Mutating a minibinder against DELTA-actitoxin-Aeq1c-like

The target is DELTA-actitoxin-Aeq1c-like from Percomorphaceae, possibly a single domain of it.

Target sequence: MSIPTHRQCTIEIQNKCSVYVLCNPHVHTVSGSCEKPLAPTLSPSESGSALFIKTPHTACGSVGVFTYDLHNISADTFGGRIAVMFSVPYDFNFYSNWYGVGVFGLDRQCGKQLFEQMYNNAERGFVRGKAKGPSLTHKGSGVTVRATMSDSYQPVMKVQVSDN

Starting binder: DKEVEKLALRLRKLGKKYQDAGYISAFQFVDQRVAELLAAGELNEKTAKEVEKEGEKLAKEDEKKNKELAENQ

This is the structural model for those sequences.
Amino acid sequence: MSIPTHRQCTIEIQNKCSVYVLCNPHVHTVSGSCEKPLAPTLSPSESGSALFIKTPHTACGSVGVFTYDLHNISADTFGGRIAVMFSVPYDFNFYSNWYGVGVFGLDRQCGKQLFEQMYNNAERGFVRGKAKGPSLTHKGSGVTVRATMSDSYQPVMKVQVSDN
Amino acid sequence: DKEVEKLALRLRKLGKKYQDAGYISAFQFVDQRVAELLAAGELNEKTAKEVEKEGEKLAKEDEKKNKELAENQ
């Protein structure tokens, strides 16, 4: 019996900041891999995309978290780290897509603990929700991160980062 | 045939409960394992009970972890 459907998450990121370049991307995949990588930098007004896919020939979804640092070039300082979590389960017919966005300090490592925190809790520093639910807005230190995620087996997640 | 469909639904409902509760390890296990068993033609009452048992073990671990995260916030 074949595994009939492809699971993936397309990320579209828009940097609406005037102050920050998004840089130093890091990715942690829980399930699947990154087919189209995150842009190394996104300057003010730039947009980029990435694609995360399931592992072929497995009964797994597309699940992970990634981060960008917020670099204020004129001051040569960092305003923190944005994080984006996504979870596209294998059995989309019965389960929900979940996603989350947050702003953290530069000491927050993009790894298993960050993913588990963002998936399990709507706590300080991030918000999470179902793709079916309302859009997400997280006002962090210096920036606001807004996101939506389509409710499909191949969702498009749209992320906006803007100055406060 | 119908028995397999009933077993799959039973396990998928359990997975949904885990997902809604934020029990990530239990949910991911059930999502993956049910699909594997269906693909192999190995879903029956015995294997379904094994999924439920392992899922519940993982759910208890998830619940403990989630409580610890909430207490540290």

All structures and binding effects here are computed, and none has been measured.

Trial 1 is Q19F, and it scores far below the starting design. Gln19, in the binder's first helix, lies against target Tyr95, Ser96 and Trp98 and hydrogen bonds to the Ser96 backbone. With phenylalanine there, the complex has no reliable predicted pose. The ring is bulkier and cannot form that hydrogen bond, and either could be the problem.

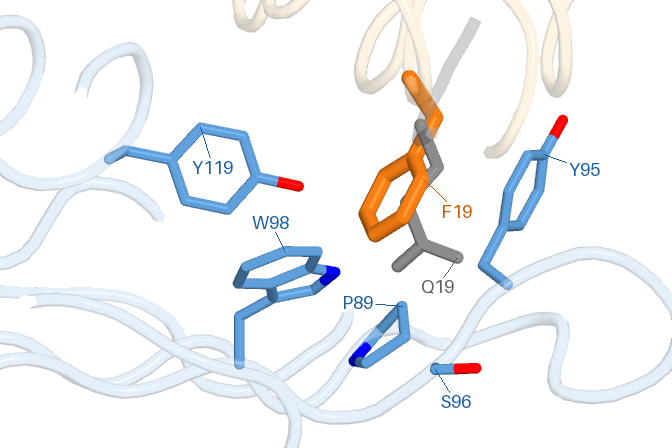
Q19F near target Tyr95, Ser96 and Trp98, with the old side chain in gray, the new one in orange and target residues in blue. Dashes in these pictures mark polar contacts in a single prediction; only those that persist from model to model count as bonds in the text.

Trial 2 makes I24F, and predicted affinity is higher. Ile24, in the binder's second helix, touches target Phe115 and Tyr119. Phenylalanine keeps both and also reaches Val30 and Val63, so the larger ring probably fills this hydrophobic patch more completely. The mutation is carried forward.

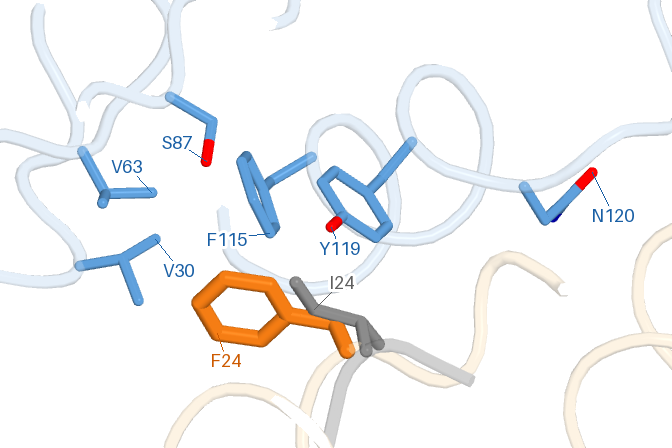
I24F among target Val30, Val63, Phe115 and Tyr119.

In trial 3, D31E is expected to enhance affinity further. Binder Asp31 hydrogen bonds to the backbone of target Tyr90 and Asp91 and rests against Tyr90 and Tyr95, but its negative charge sits close to that of Asp91. Glutamate keeps those contacts without the close approach of like charges, presumably because its extra methylene lets the carboxylate reposition. Binder Ala35 loses its contact with Tyr90, but D31E joins I24F in the best design so far.

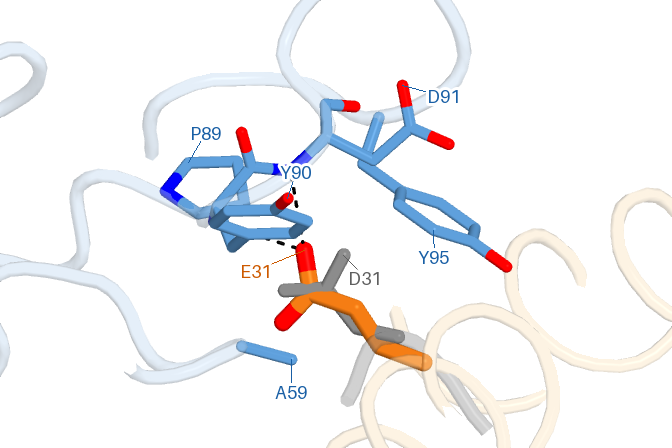
D31E beside target Tyr90, Asp91 and Tyr95.

Trial 4, F27M, scores below the best design so far. Phe27, in the binder's second helix, sits against target Pro89 and Tyr95, while methionine reaches only Tyr95. Binder Arg12 and Lys16 also lose contact with Tyr95, although Gln19 gains it. A flexible chain may support the packing around this tyrosine less well than a flat ring does. Phe27 stays.

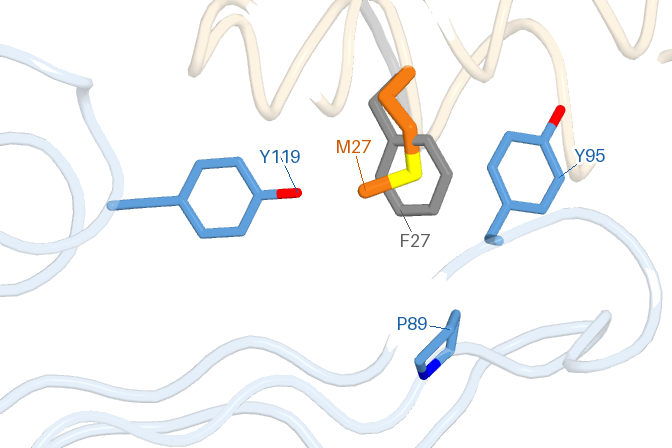
F27M next to target Pro89 and Tyr95.

Trial 5 tries F24Y, which leaves predicted affinity about the same. The binder's tyrosine covers target Val30, Val63, Phe115 and Tyr119 just as phenylalanine does, and Ala35 regains contact with target Tyr90. The ring appears to do the work, with the hydroxyl merely tolerated, and Phe24 is retained.

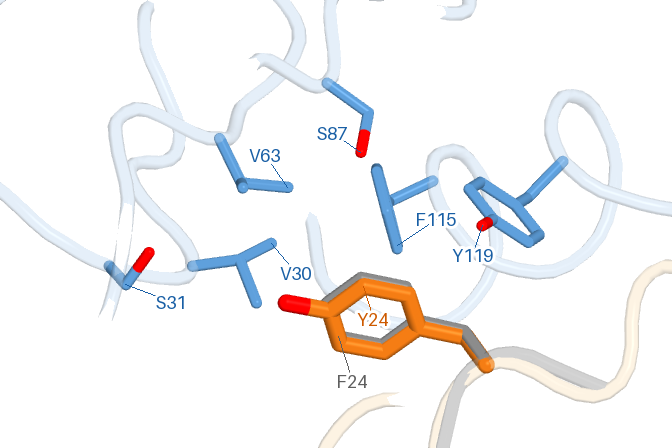
F24Y against target Val30, Val63, Phe115 and Tyr119.

Trial 6 combines R12K+F24I+Q32E, and predicted affinity is much lower. In the binder's first helix, Lys12 keeps arginine's salt bridge to target Asp91 and its contact with Phe94, but trades packing against Tyr95 for a backbone hydrogen bond. Ile24 gives up target Val30 and Val63, and position 32 only grazes target Ala59 and Cys60 either way. Undoing the gain of trial 2 probably contributes, but the other mutations may cost something too. None is kept.

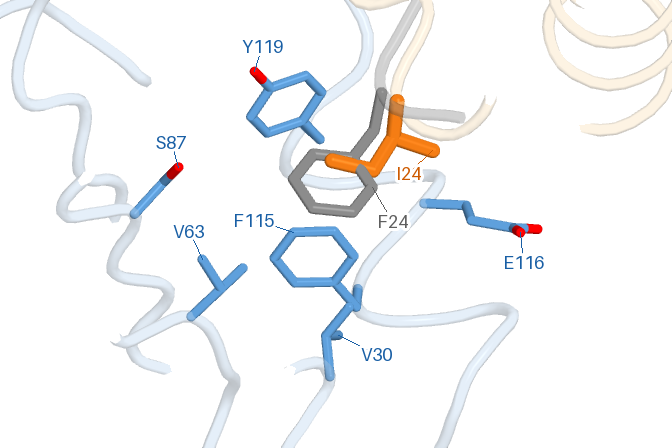
F24I with target Val30, Val63, Phe115 and Tyr119.

Trial 7, Q19I+A21S+Y23F, is expected to reduce affinity sharply. Binder Ile19 still touches target Trp98 and gains a backbone hydrogen bond with Arg128, but loses both the packing and the hydrogen bond at Ser96. Binder positions 21 and 23 only brush the target before and after. Together with trial 1, this suggests that glutamine's polar tip matters, though the three mutations cannot be separated. The set is dropped.

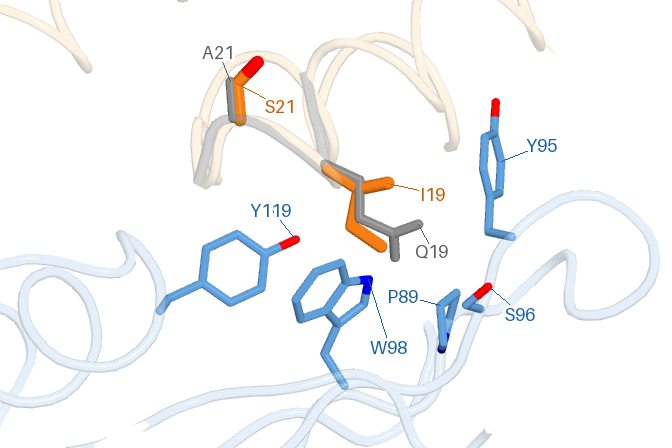
Q19I and A21S, with target Tyr95, Ser96 and Trp98 drawn.

With F24R+Q28G+E31Y, trial 8 scores far below the best design so far and yields no dependable pose. All three are in the binder's second helix. Arginine brings a charge to the position facing the hydrophobic patch, and tyrosine removes the carboxylate that bonds to the target's Tyr90 and Asp91 backbone. Glycine replaces a glutamine that hardly touches the target, but it tends to destabilize helices. Any of these could be responsible, and none goes forward.

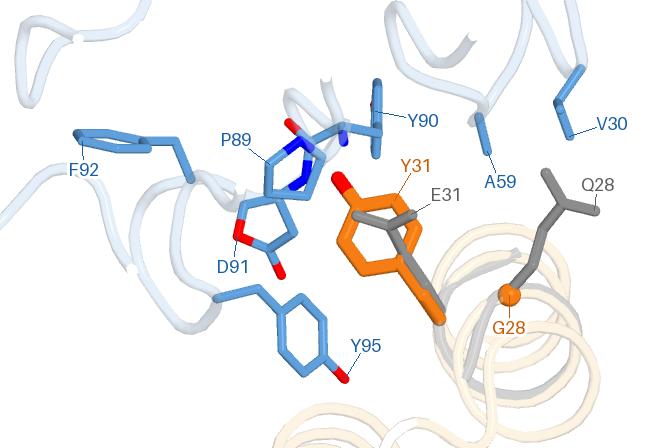
E31Y and Q28G, laid onto the earlier design's pose, near target Val30, Tyr90, Asp91 and Tyr95.

Trial 9 is F27Y, and the score is essentially unchanged. Tyrosine keeps the contact with target Tyr95 and loses Pro89, while binder Lys16 gains a hydrogen bond to target Ser96. Methionine also lost Pro89 and scored lower, so an aromatic ring beside Tyr95 may matter more than the proline contact itself. Phe27 remains.

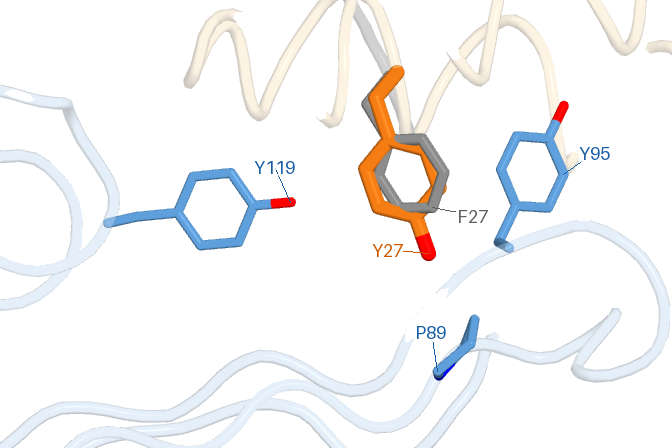
F27Y beside target Pro89 and Tyr95.

For trial 10, E31D+Q32E+E71D, predicted affinity is far lower. Binder Asp31 brings back the close like charge with target Asp91. Glu32 now rests against target Ala59 and Cys60, and position 71, in the binder's third helix, has no lasting contact either way. Binder Gln19 also loses its packing against target Ser96. Reversing trial 3 likely explains part of the drop. Q32E appears here and in trial 6, which makes it suspect, but it is never tested alone. The set is discarded.

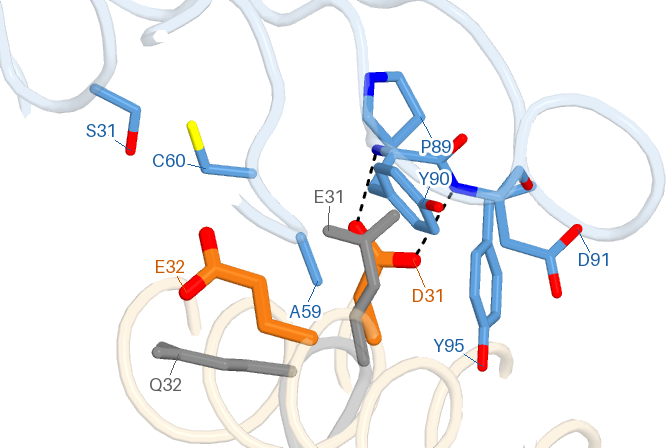
E31D and Q32E near target Ala59, Cys60, Tyr90 and Asp91.

Trial 11 brings in F24Y+S25W+A70D and scores above the best design so far. Binder Tyr24 holds the same hydrophobic patch. Next to it, Ser25 scarcely reaches target Glu116, whereas tryptophan hydrogen bonds to it and lies against Val30 and Lys112. An indole suits such a mixed site, having both a broad nonpolar face and an NH donor. In the binder's third helix, Ala70 has no steady partner, while aspartate forms a salt bridge and a backbone hydrogen bond with target Arg124. Since F24Y alone was neutral, the gain probably comes from S25W, A70D or both. All three are carried forward.

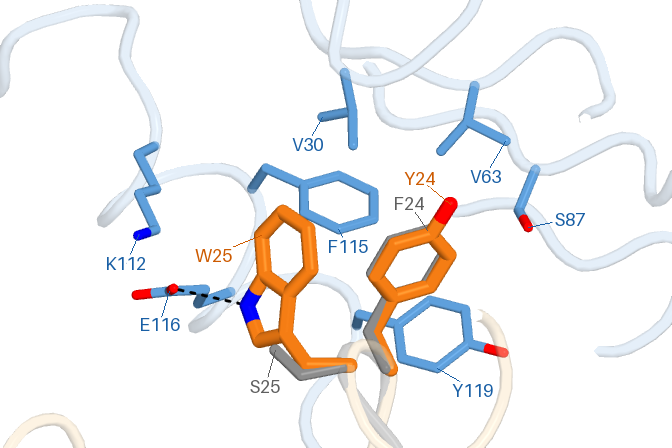
F24Y and S25W with target Val30, Val63, Lys112, Phe115, Glu116 and Tyr119.

In trial 12, A21G+K65A+E71D is expected to reduce affinity greatly. Lys65, in the binder's third helix, packs against target Glu116 and forms a salt bridge with it, and alanine does neither. Gly21 loses alanine's faint contacts with target Asn121 and Arg128, and position 71 still has no stable partner. The distant salt bridge from binder Arg12 to target Asp91 also disappears, hinting at a wider shift in the pose. Losing the lysine is a plausible cause, but so is a helix loosened by glycine. None is adopted.

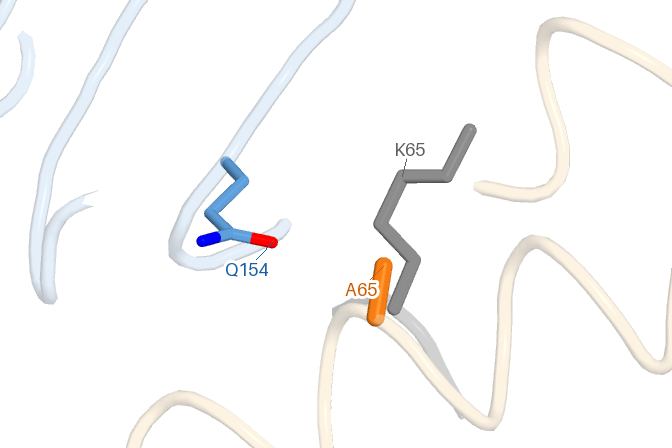
K65A, with the old binder laid onto the new pose and target Gln154 drawn.

Trial 13, K13N, makes no real difference to predicted affinity. Position 13 is in the binder's first helix, and neither side chain holds a contact with the target, which fits the result. Lys13 stays.

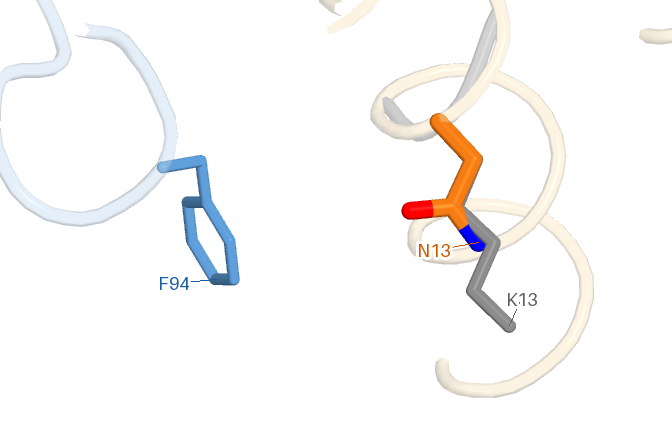
K13N with target Phe94.

Trial 14 applies Y24F and scores level with the best design so far. Either ring on the binder covers target Val30, Val63, Phe115 and Tyr119. A new hydrogen bond from binder Gln28 to target Ser31 brings no clear benefit. This agrees with trial 5 and supports the view that the hydroxyl did not drive the gain in trial 11. Tyr24 is kept.

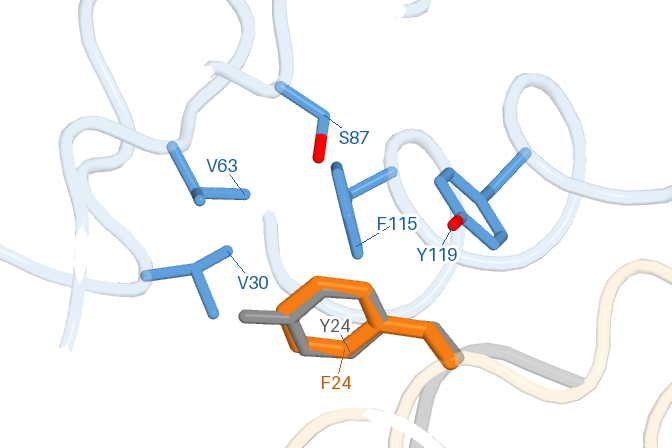
Y24F among target Val30, Val63, Phe115 and Tyr119.

Trial 15 tests Q73E, and predicted affinity holds about steady. Gln73, at the binder's C-terminus, leans on target Arg124, while glutamate only skims it. Despite the opposite charges, no salt bridge appears, perhaps because the chain end is mobile. Gln73 stays.

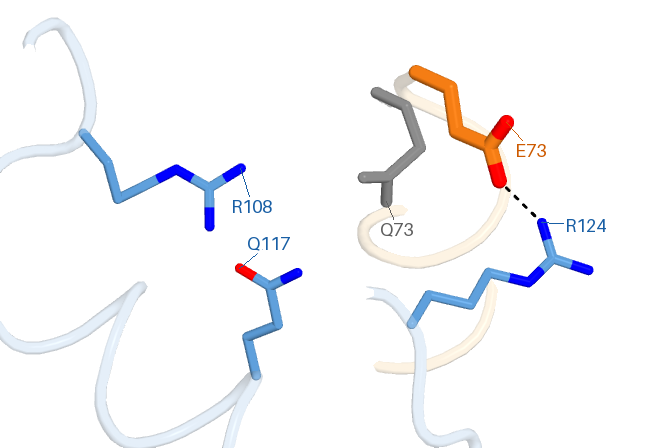
Q73E near target Arg108, Gln117 and Arg124.

Trial 16, G15M+Q19L+Y24Q, scores far below the best design so far, and no pose can be trusted. Methionine adds bulk where binder Gly15 just brushes target Tyr95. Leu19 cannot make glutamine's hydrogen bond to the target's Ser96 backbone, and Gln24 offers the hydrophobic patch an amide in place of a ring. The last two echo earlier losses, but the individual costs are unknown. The set is not kept.

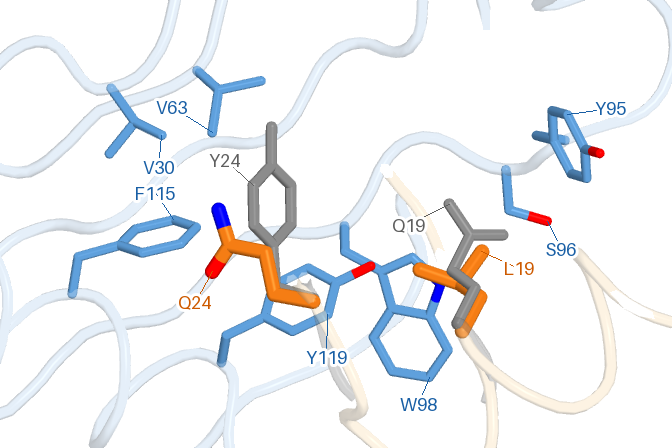
Y24Q and Q19L, laid onto the earlier design's pose, with target Val30, Val63, Ser96, Trp98, Phe115 and Tyr119.

The best design overall comes from trial 11 and differs from the start by I24Y+S25W+D31E+A70D. It scores far above the starting design, and its interface is predicted with confidence.

Final binder: DKEVEKLALRLRKLGKKYQDAGYYWAFQFVEQRVAELLAAGELNEKTAKEVEKEGEKLAKEDEKKNKELDENQ

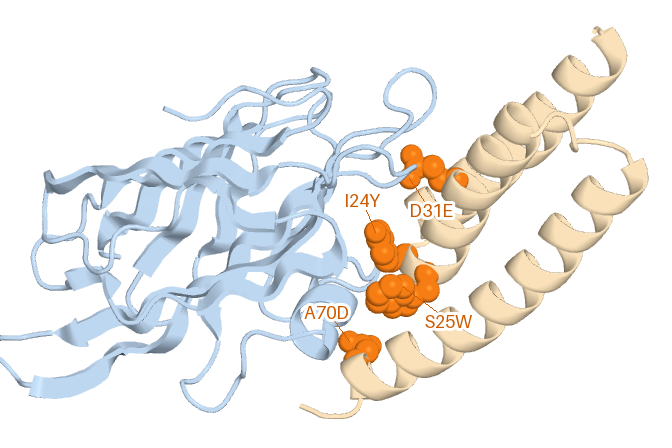
The whole final complex, with the target in pale blue, the binder in pale orange and side chains that differ from the start as orange spheres.

Against this target, the predictions favor an aromatic ring at binder position 24, phenylalanine or tyrosine, to cover target Val30, Val63, Phe115 and Tyr119. They favor another at 27, beside target Tyr95. At 31, glutamate is preferred to aspartate for bonding to the Tyr90 and Asp91 backbone, and at 19, glutamine supplies the hydrogen bond to Ser96. Tryptophan at 25 and aspartate at 70 are favored as a pair, reaching target Glu116 and Arg124 respectively. Binder Arg12 and Lys65 are worth keeping for their modelled salt bridges to target Asp91 and Glu116, though neither is tested alone.

The predictions argue against phenylalanine at binder position 19, methionine at 27, isoleucine at 24 and aspartate at 31. On evidence from combined mutations only, they also discourage other nonpolar residues at 19, charged or amide side chains at 24, glutamate at 32 and new glycines in the helices. The substitutions tried at 13 and 73 make little predicted difference.